# Antibody Fv variants against Helicobacter pylori thioredoxin

The starting design is an antibody Fv modelled with loops from both its heavy chain (HC) and light chain (LC) resting against thioredoxin from Helicobacter pylori.

Target: MSHYIELTEENFESTIKKGVALVDFWAPWCGPCKMLSPVIDELASEYEGKAKICKVNTDEQEELSAKFGIRSIPTLLFTKDGEVVHQLVGVQTKVALKEQLNKLLG

Starting design: VH: QVQLVQSGAEVKKPGASVKVSCKASGYTFLHAFIEWVRQAPRQGLEWMGEIVAASDLTRLNQKFKDRVTMTRDTSTSTVYMELSSLRSEDTAVYYCARSGIRLPMDYWGQGTLVTVSS VL: DIVMTQTPLSLSVTPGQPASISCRSSQSLENDNVASKRYWYLHKPGQPPQLLIYEDSYRASGVPDRFSGSGSGTDFTLKISRVEAEDVGVYYCMQALYLPYTFGGGTKVEIK

Modelled complex:
Amino acid sequence: MSHYIELTEENFESTIKKGVALVDFWAPWCGPCKMLSPVIDELASEYEGKAKICKVNTDEQEELSAKFGIRSIPTLLFTKDGEVVHQLVGVQTKVALKEQLNKLLG
Amino acid sequence: QVQLVQSGAEVKKPGASVKVSCKASGYTFLHAFIEWVRQAPRQGLEWMGEIVAASDLTRLNQKFKDRVTMTRDTSTSTVYMELSSLRSEDTAVYYCARSGIRLPMDYWGQGTLVTVSS
Amino acid sequence: DIVMTQTPLSLSVTPGQPASISCRSSQSLENDNVASKRYWYLHKPGQPPQLLIYEDSYRASGVPDRFSGSGSGTDFTLKISRVEAEDVGVYYCMQALYLPYTFGGGTKVEIK
């Protein structure tokens, strides 16, 4: 059903190395993260082949999450060619996320 | 068992610097942040800043930005806080504390008394 | 900076009686878009501070159920249903939603 990519310490760098990605840092206990999840699922389907829509489970990927200084969740990182170019903290509308993705896609 | 062990008490003169160490054990060092918090005599707790153990990313309280440096040594699982240009009002107990995303400052070091006097 | 104002500054409580400590922030800490960042700490004599309550109302591991927390907007409260001798110390509220993280001024709890 969902086409999002689960990111771990092992696949993170290679996954975001080229192109545009959206990375959702979340945890199972996080109510606001659950509210955002359907939006991420929709974007993963809509942007298949255009941008990589990804999730990091902060409970399972503690070092990866710490490395990016994640303090509040959900946190959304936008990357282009392996570099973080934008960050949004908290639940976002689908429209806001699409605007940012489309801007990065050119 | 999570443990944060700090270096011993220090006596300094105004204008000097102090470097306090905080050695972590009992958890994976790279998974967490280390916070520094101080308490001056008869006063409350004051957050000074944090360092990400997995990188050298820091976030500092602007009150201290020009005088505080935080570093870490991953080979010894140790974090350092250095406060420069000491003043008498910097006399305090300095604590390190571990933070994760859900539970900030859930384990604390024993504290390091720094006394600044002429 | 967010100013956290605690009341009262001190409490002298007869053992077994309830206690209530209030914390007010200088601006709203309500943000439904992220997980809550409001906490309570206890600083007992001769010990480092310890986390007591996280996310407004959850008790940290090992904290007795006589401690409860609640809050919304600018106001949050710690309650102790029956104060015991081991509850003596200084209680601090803390917010970690906005930098710098800030603590309240503390409430000293003593046994009468």
């Amino acid at each position: 059903m969902s086409h999002y990519i689960e990111l771990t310490e092992e696949n993170f760098e290679s996954t975001i190395k080229k192109g545009v990605a959206l990375v959702d840092f979340w945890a199972p206990w996080c109510g606001p993260c659950k509210m955002l999840s359907p939006v991420i699922d929709e974007l993963a389907s809509e942007y298949e082949g255009k941008a990589k829509i990804c999730k990091v489970n902060t409970d399972e990927q503690e070092e990866l999450s710490a490395k990016f200084g994640i303090r509040s969740i959900p946190t959304l990182l936008f990357t282009k060619d392996g570099e973080v170019v934008h960050q949004l903290v908290g639940v976002q509308t689908k429209v806001a996320l699409k605007e940012q993705l489309n801007k990065l896609l050119g | 068992q999570v443990q944060l062990v700090q270096s011993g008490a220090e006596v300094k003169k105004p204008g000097a610097s102090v470097k306090v160490s905080c050695k972590a054990s009992g958890y994976t060092f790279l998974h967490a942040f280390i916070e520094w918090v101080r308490q001056a005599p008869r006063q409350g707790l004051e957050w000074m800043g944090e360092i990400v153990a997995a990188s050298d990313l820091t976030r500092l309280n602007q009150k201290f930005k020009d005088r505080v440096t935080m570093t870490r040594d991953t080979s010894t699982s140790t974090v350092y806080m250095e406060l420069s240009s000491l003043r008498s009002e910097d006399t305090a107990v300095y604590y390190c504390a571990r933070s994760g995303i859900r539970l900030p400052m859930d384990y604390w070091g024993q504290g390091t008394l720094v006394t600044v006097s002429s | 900076d967010i100013v956290m104002t605690q009341t009262p500054l001190s409490l002298s409580v007869t053992p077994g009686q309830p206690a209530s400590i209030s914390c007010r922030s200088s601006q709203s800490l309500e943000n439904d878009n992220v997980a809550s960042k409001r906490y309570w700490y206890l600083h007992k004599p001769g010990q480092p501070p310890q986390l007591l309550i996280y996310e407004d109302s959850y008790r940290a591991s090992g904290v007795p159920d006589r401690f409860s927390g609640s809050g919304s907007g600018t106001d949050f409260t710690l309650k102790i249903s029956r104060v015991e001798a081991e509850d003596v110390g200084v209680y601090y509220c803390m917010q970690a939603l906005y930098l710098p993280y800030t603590f309240g001024g503390g409430t000293k709890v003593e046994i009468k």

All structures and binding effects described here are computed, not measured. Numbering runs sequentially along each chain, and residues without an HC or LC label belong to the target.

HC Leu30 and HC His31 meet the helix bearing Glu62 and Glu63, while HC Phe33 lies against Ala66, Gly69 and Arg71. HC Ile101 sits among Trp29, Thr58, Ile70 and Ile73, with HC Arg102 and LC Glu55 also touching Trp29. LC Asn33 and LC Ala35 form backbone hydrogen bonds with Val91 and Ile73, respectively.

## 1. HC Leu30Lys

Predicted binding with HC Leu30Lys is probably indistinguishable from that of the starting design. This CDR-H1 lysine rests against Glu63 as the leucine does, forming no salt bridge despite its complementary charge. HC Ser55 gains a hydrogen bond to the Lys67 backbone, while LC packing against Ser72 is lost. The starting design stays.

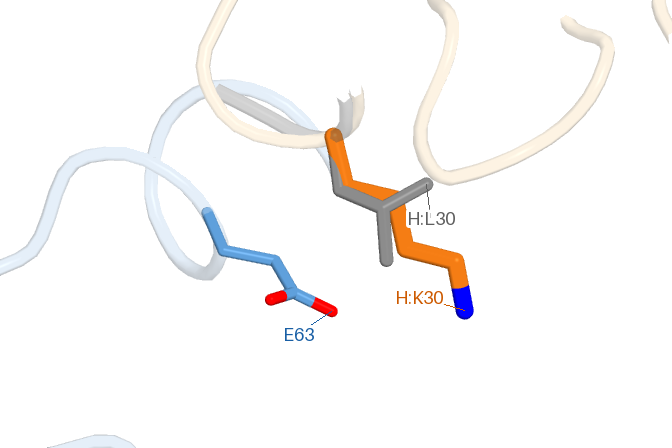
HC Leu30Lys beside Glu63, with the old side chain gray, the new one orange and target residues blue. In every panel, a dashed line is a polar contact in that particular model; the text counts only contacts that most of the models share.

## 2. HC Leu30Lys + HC His31Ser

HC Leu30Lys + HC His31Ser is expected to improve binding slightly. The serine keeps the histidine's packing against Glu62 but gives up its hydrogen bond there and its contact with Glu63. Since the lysine alone is neutral, the gain probably depends on the serine, although the contacts do not explain why. This variant becomes the best design so far.

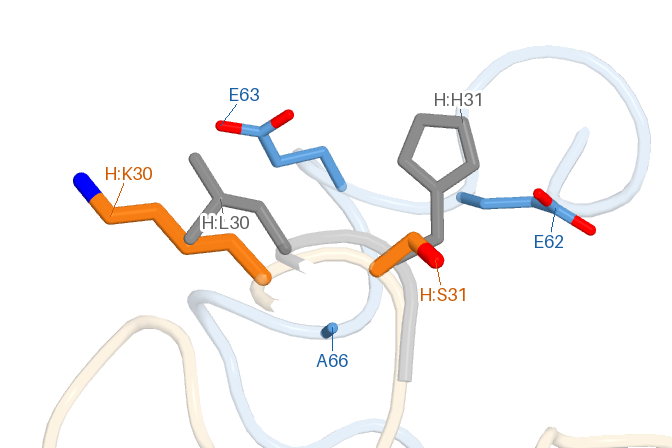
HC Leu30Lys + HC His31Ser with Glu62, Glu63 and Ala66.

## 3. HC Lys30Asn + HC Ser55Met

HC Lys30Asn + HC Ser55Met, compared with the best design so far, is predicted to reduce affinity for the target. The asparagine still meets Glu63. In CDR-H2, methionine lacks the hydroxyl that bonds to the Lys67 backbone and only grazes that residue. This may contribute, but the round does not separate the substitutions, and neither is kept.

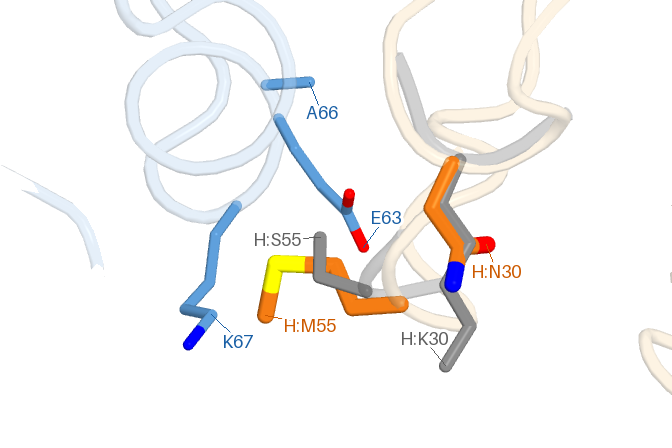
HC Lys30Asn + HC Ser55Met with Glu63, Ala66 and Lys67.

## 4. LC Glu55Phe

Taken on its own, LC Glu55Phe appears to disfavor binding in the model. Both side chains at this CDR-L2 position lie against Trp29, so the ring finds no new partner. LC Ala35 loses its Trp29 contact, and HC hydrogen bonds to the Lys67 and Gly69 backbones disappear, suggesting that the extra bulk shifts the binder. The glutamate stays.

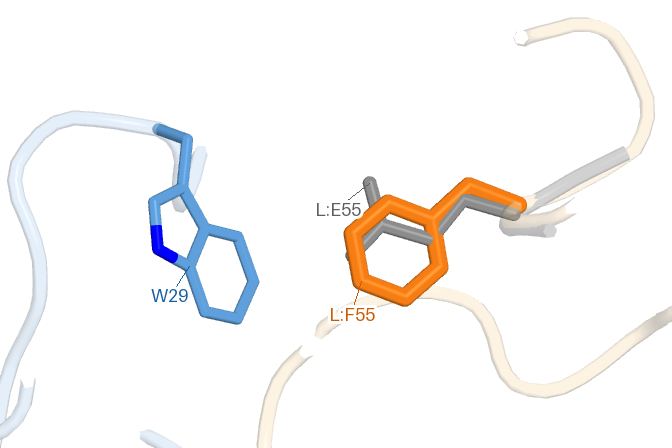
LC Glu55Phe beside Trp29.

## 5. HC Lys30Leu

With HC Lys30Leu, computed binding probably matches that of the best design so far. Leucine maintains the Glu63 contact, and LC packing against Ser72 returns as the HC Ser55 hydrogen bond goes. This reversal supports HC Ser31 as the source of the small gain in round 2. The lysine is retained.

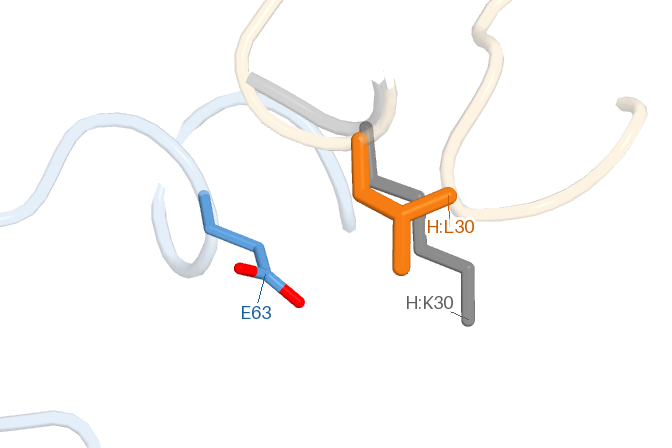
HC Lys30Leu beside Glu63.

## 6. HC Arg102Trp + LC Asn33Trp

HC Arg102Trp + LC Asn33Trp is expected to weaken binding greatly. The CDR-H3 tryptophan keeps Trp29 and reaches Asp59, while the CDR-L1 tryptophan adds a backbone hydrogen bond with Gly90. However, HC Lys30 leaves Glu63, and HC Ala54 and HC Ser55 lose their hold on Lys67. One or both large rings may gain local contact at the expense of overall fit. Both are dropped.

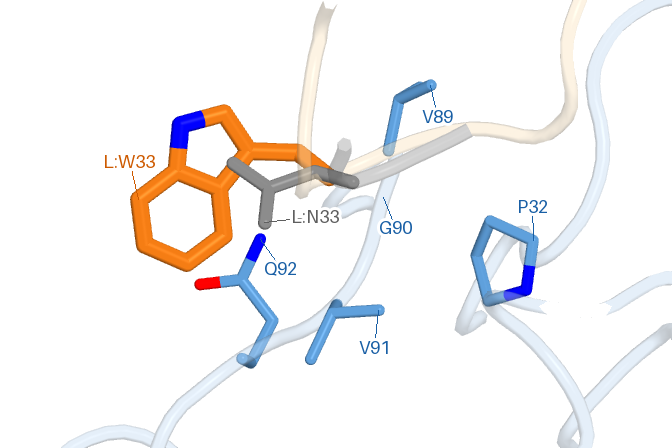
LC Asn33Trp with Pro32, Val89, Gly90, Val91 and Gln92.

## 7. HC Val52Asp + HC Arg59Tyr + HC Ser99Tyr

Relative to the best design so far, HC Val52Asp + HC Arg59Tyr + HC Ser99Tyr is predicted to reduce affinity sharply. Beforehand, the valine touches Ala66, the arginine bonds to the Gly69 backbone and the serine brushes Arg71. The variant cannot be placed reliably, so its contacts are unknown. A buried charge or aromatic crowding could be responsible. None is carried forward.

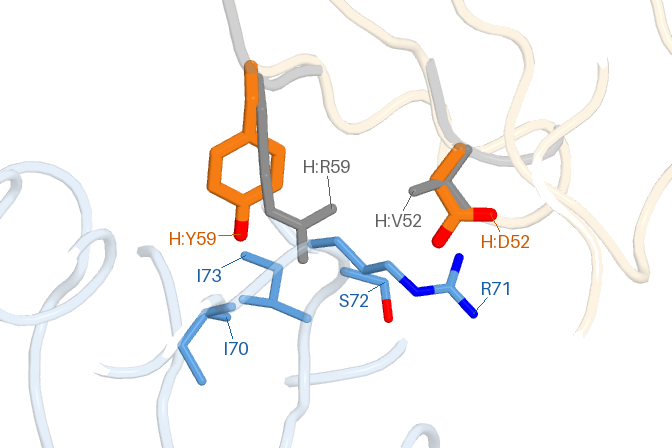
HC Val52Asp + HC Arg59Tyr near Ile70, Arg71, Ser72 and Ile73, with the old binder laid onto the new pose.

## 8. HC Leu57Ile

By itself, HC Leu57Ile appears binding-neutral in the prediction. The CDR-H2 leucine only skims Gly69, and the isoleucine only skims Lys67, consistent with a peripheral site that tolerates either shape. HC Arg59 loses its hydrogen bond to Gly69 without evident cost. The best design so far is unchanged.

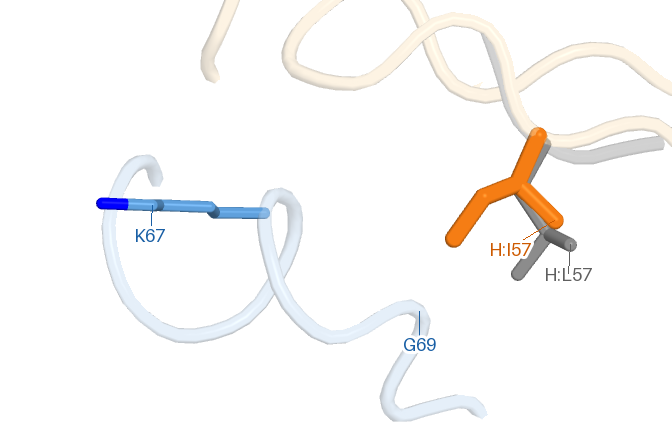
HC Leu57Ile with Lys67 and Gly69.

## 9. HC Lys30His + HC Pro104Asp

Modelled binding with HC Lys30His + HC Pro104Asp is probably looser than for the best design so far. The histidine makes only glancing contact with Glu63 and Ala66. In CDR-H3, a proline at the edge of Arg71 becomes an aspartate with no stable target partner, and HC Ile101 loses Trp29. Removing proline's rigidity may unsettle the loop, though the histidine could also contribute. Neither is kept.

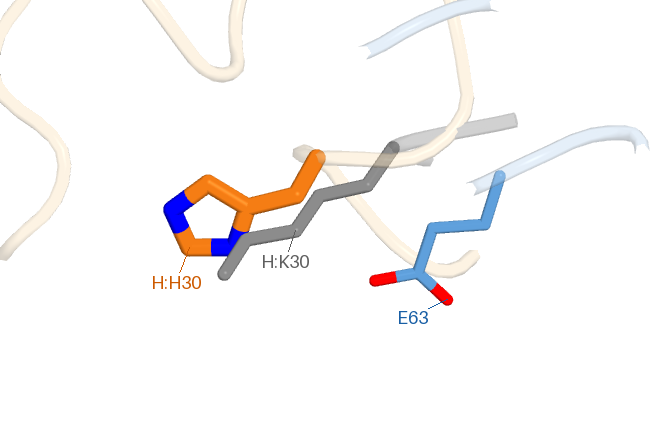
HC Lys30His beside Glu63.

## 10. HC Phe33Leu + HC Ser99Gln + LC Asn33Trp

HC Phe33Leu + HC Ser99Gln + LC Asn33Trp is expected to weaken binding severely. The leucine touches Ala66 instead of covering Gly69 and Arg71, the glutamine finds no lasting contact, and HC Glu50 loses its salt bridge with Arg71. The tryptophan adds contact with Met35. Disruption around Arg71 is a plausible cause, but no single substitution can be blamed. All are discarded.

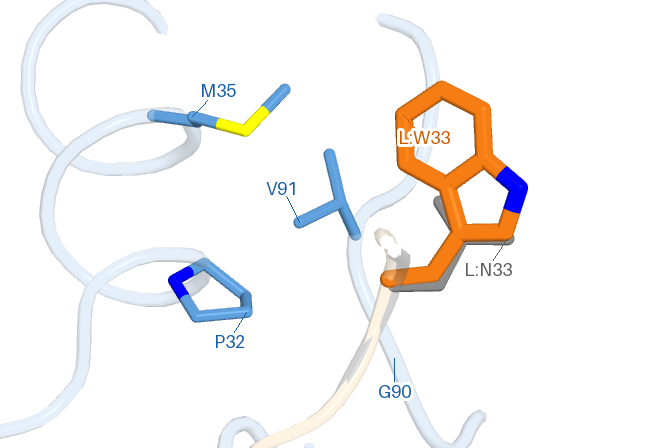
LC Asn33Trp with Pro32, Met35, Gly90 and Val91.

## 11. HC Lys30Arg

HC Lys30Arg, compared with the best design so far, is predicted to preserve affinity. Arginine keeps the packing against Glu63 and adds a salt bridge, whose benefit may be offset by the cost of stripping water from both charges. The lysine remains.

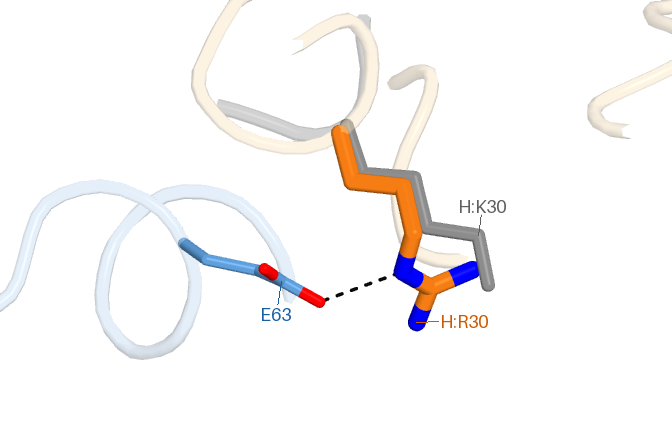
HC Lys30Arg beside Glu63.

## 12. HC Lys30Leu + HC Ser31Ile + HC Ile101Asp

Taken together, HC Lys30Leu + HC Ser31Ile + HC Ile101Asp appears to disfavor modelled binding strongly. No dependable arrangement of the complex emerges. The leucine is neutral alone, which points to the other changes. Aspartate probably suits the largely nonpolar patch of Trp29, Thr58, Ile70 and Ile73 poorly, although isoleucine in place of the serine beside Glu62 may also matter. The set is dropped.

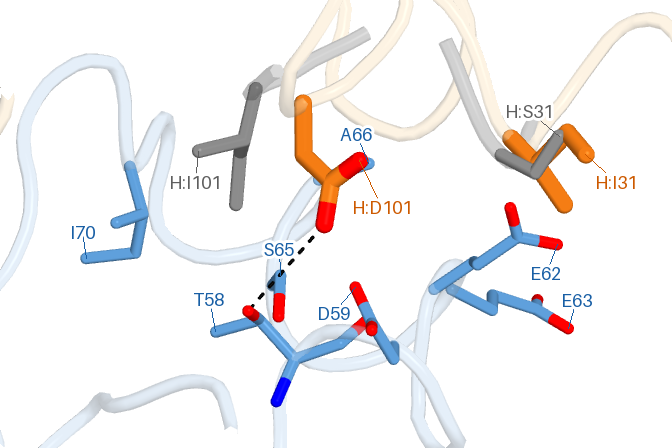
HC Ser31Ile + HC Ile101Asp with target residues including Thr58, Glu62, Glu63 and Ile70.

## 13. HC Leu57Ile + LC Asp32Pro + LC Ala35Pro

Predicted binding with HC Leu57Ile + LC Asp32Pro + LC Ala35Pro is probably tighter than for the best design so far. LC Pro35, which has no amide hydrogen, loses the alanine's backbone bond to Ile73 but extends its packing from Trp29 to Cys30 and Pro32. LC Pro32, like the aspartate, only grazes target Pro32, and HC Ile57 makes no steady contact.

Given round 8, the gain probably comes from one or both prolines, through nonpolar packing or a stiffer CDR-L1. All three substitutions are carried forward.

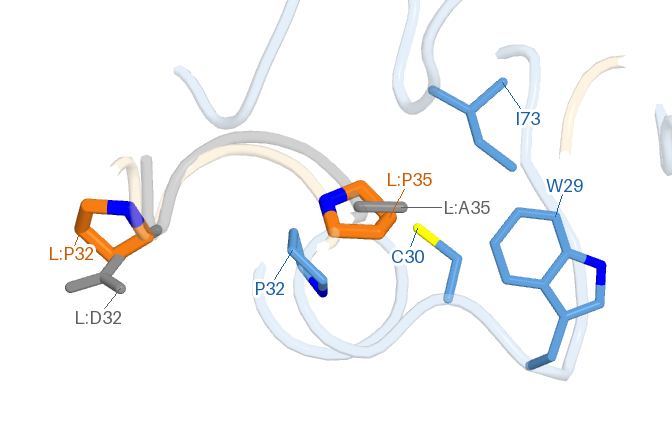
LC Asp32Pro + LC Ala35Pro with target Trp29, Cys30, Pro32 and Ile73.

## 14. HC Val52Ser

HC Val52Ser is expected to improve binding slightly. The CDR-H2 valine now has only marginal contact with Ala66 and Gly69, whereas serine hydrogen-bonds to the Ala66 backbone. A small hydroxyl seems to suit this spot better than a branched hydrocarbon. Nearby, HC Phe33 gains contact with Ala66, HC Ala54 meets Lys67, and HC Lys30 forms a salt bridge with Glu63. The serine is kept.

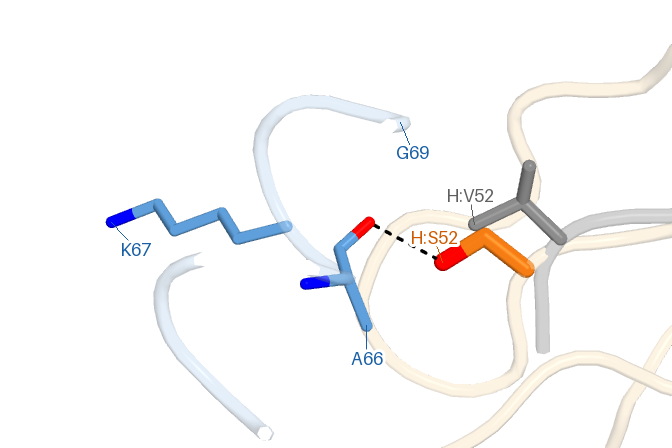
HC Val52Ser with Ala66, Lys67 and Gly69.

## 15. HC Gly100Asp + HC Arg102Ile

Against the best design so far, HC Gly100Asp + HC Arg102Ile is predicted to reduce affinity greatly. The aspartate retains the glycine's backbone hydrogen bond to Arg71 but brings negative charge close to Glu62. The isoleucine still meets Trp29, while LC Pro35 loses both Trp29 and Pro32. Repulsion or a reshaped CDR-H3 may be responsible, and the substitutions' effects cannot be separated. Neither is kept.

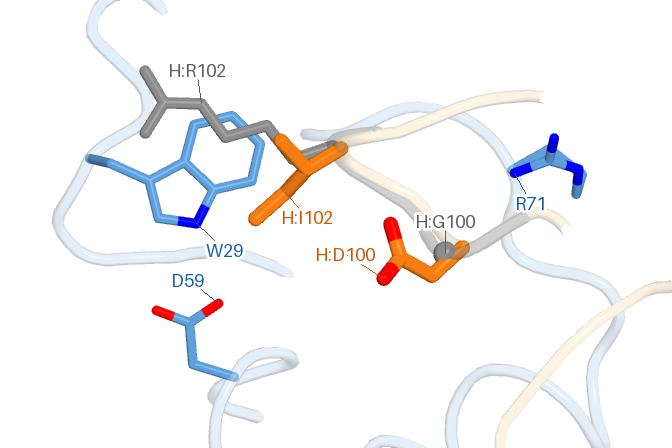
HC Gly100Asp + HC Arg102Ile with Trp29, Asp59 and Arg71.

## Final design and target preferences

The best design overall comes from round 14 and carries HC Leu30Lys + HC His31Ser + HC Val52Ser + HC Leu57Ile + LC Asp32Pro + LC Ala35Pro. It is predicted to bind far better than the starting design, and its interface is modelled with confidence.

Final design: VH: QVQLVQSGAEVKKPGASVKVSCKASGYTFKSAFIEWVRQAPRQGLEWMGEISAASDITRLNQKFKDRVTMTRDTSTSTVYMELSSLRSEDTAVYYCARSGIRLPMDYWGQGTLVTVSS VL: DIVMTQTPLSLSVTPGQPASISCRSSQSLENPNVPSKRYWYLHKPGQPPQLLIYEDSYRASGVPDRFSGSGSGTDFTLKISRVEAEDVGVYYCMQALYLPYTFGGGTKVEIK

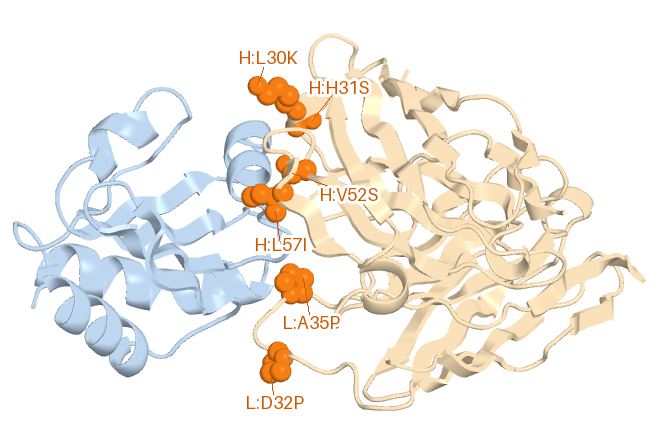
The final complex, with the target pale blue, the binder pale orange and side chains that differ from the start as orange spheres.

The predictions favor nonpolar packing around Trp29, supplied by HC Ile101 and by LC Pro35 in a loop that also carries LC Pro32. Arg71 is met by aromatic HC Phe33, salt bridges from HC Glu35 and HC Glu50, and the backbone of HC Gly100, while LC Asn33 pairs with the Val91 backbone. Along the helix from Glu62 to Phe68, small polar serines are slightly preferred at HC 31 and HC 52, and HC Ser55 bonds to the Lys67 backbone. HC 30 accepts leucine, lysine or arginine, and HC 57 leucine or isoleucine.

The predictions disfavor phenylalanine at LC 55. With less certainty, because the evidence comes from combined substitutions, they also argue against aspartate at HC 52, 100, 101 or 104, bulky residues at HC 99 or LC 33, and replacing HC Phe33 or HC Arg102.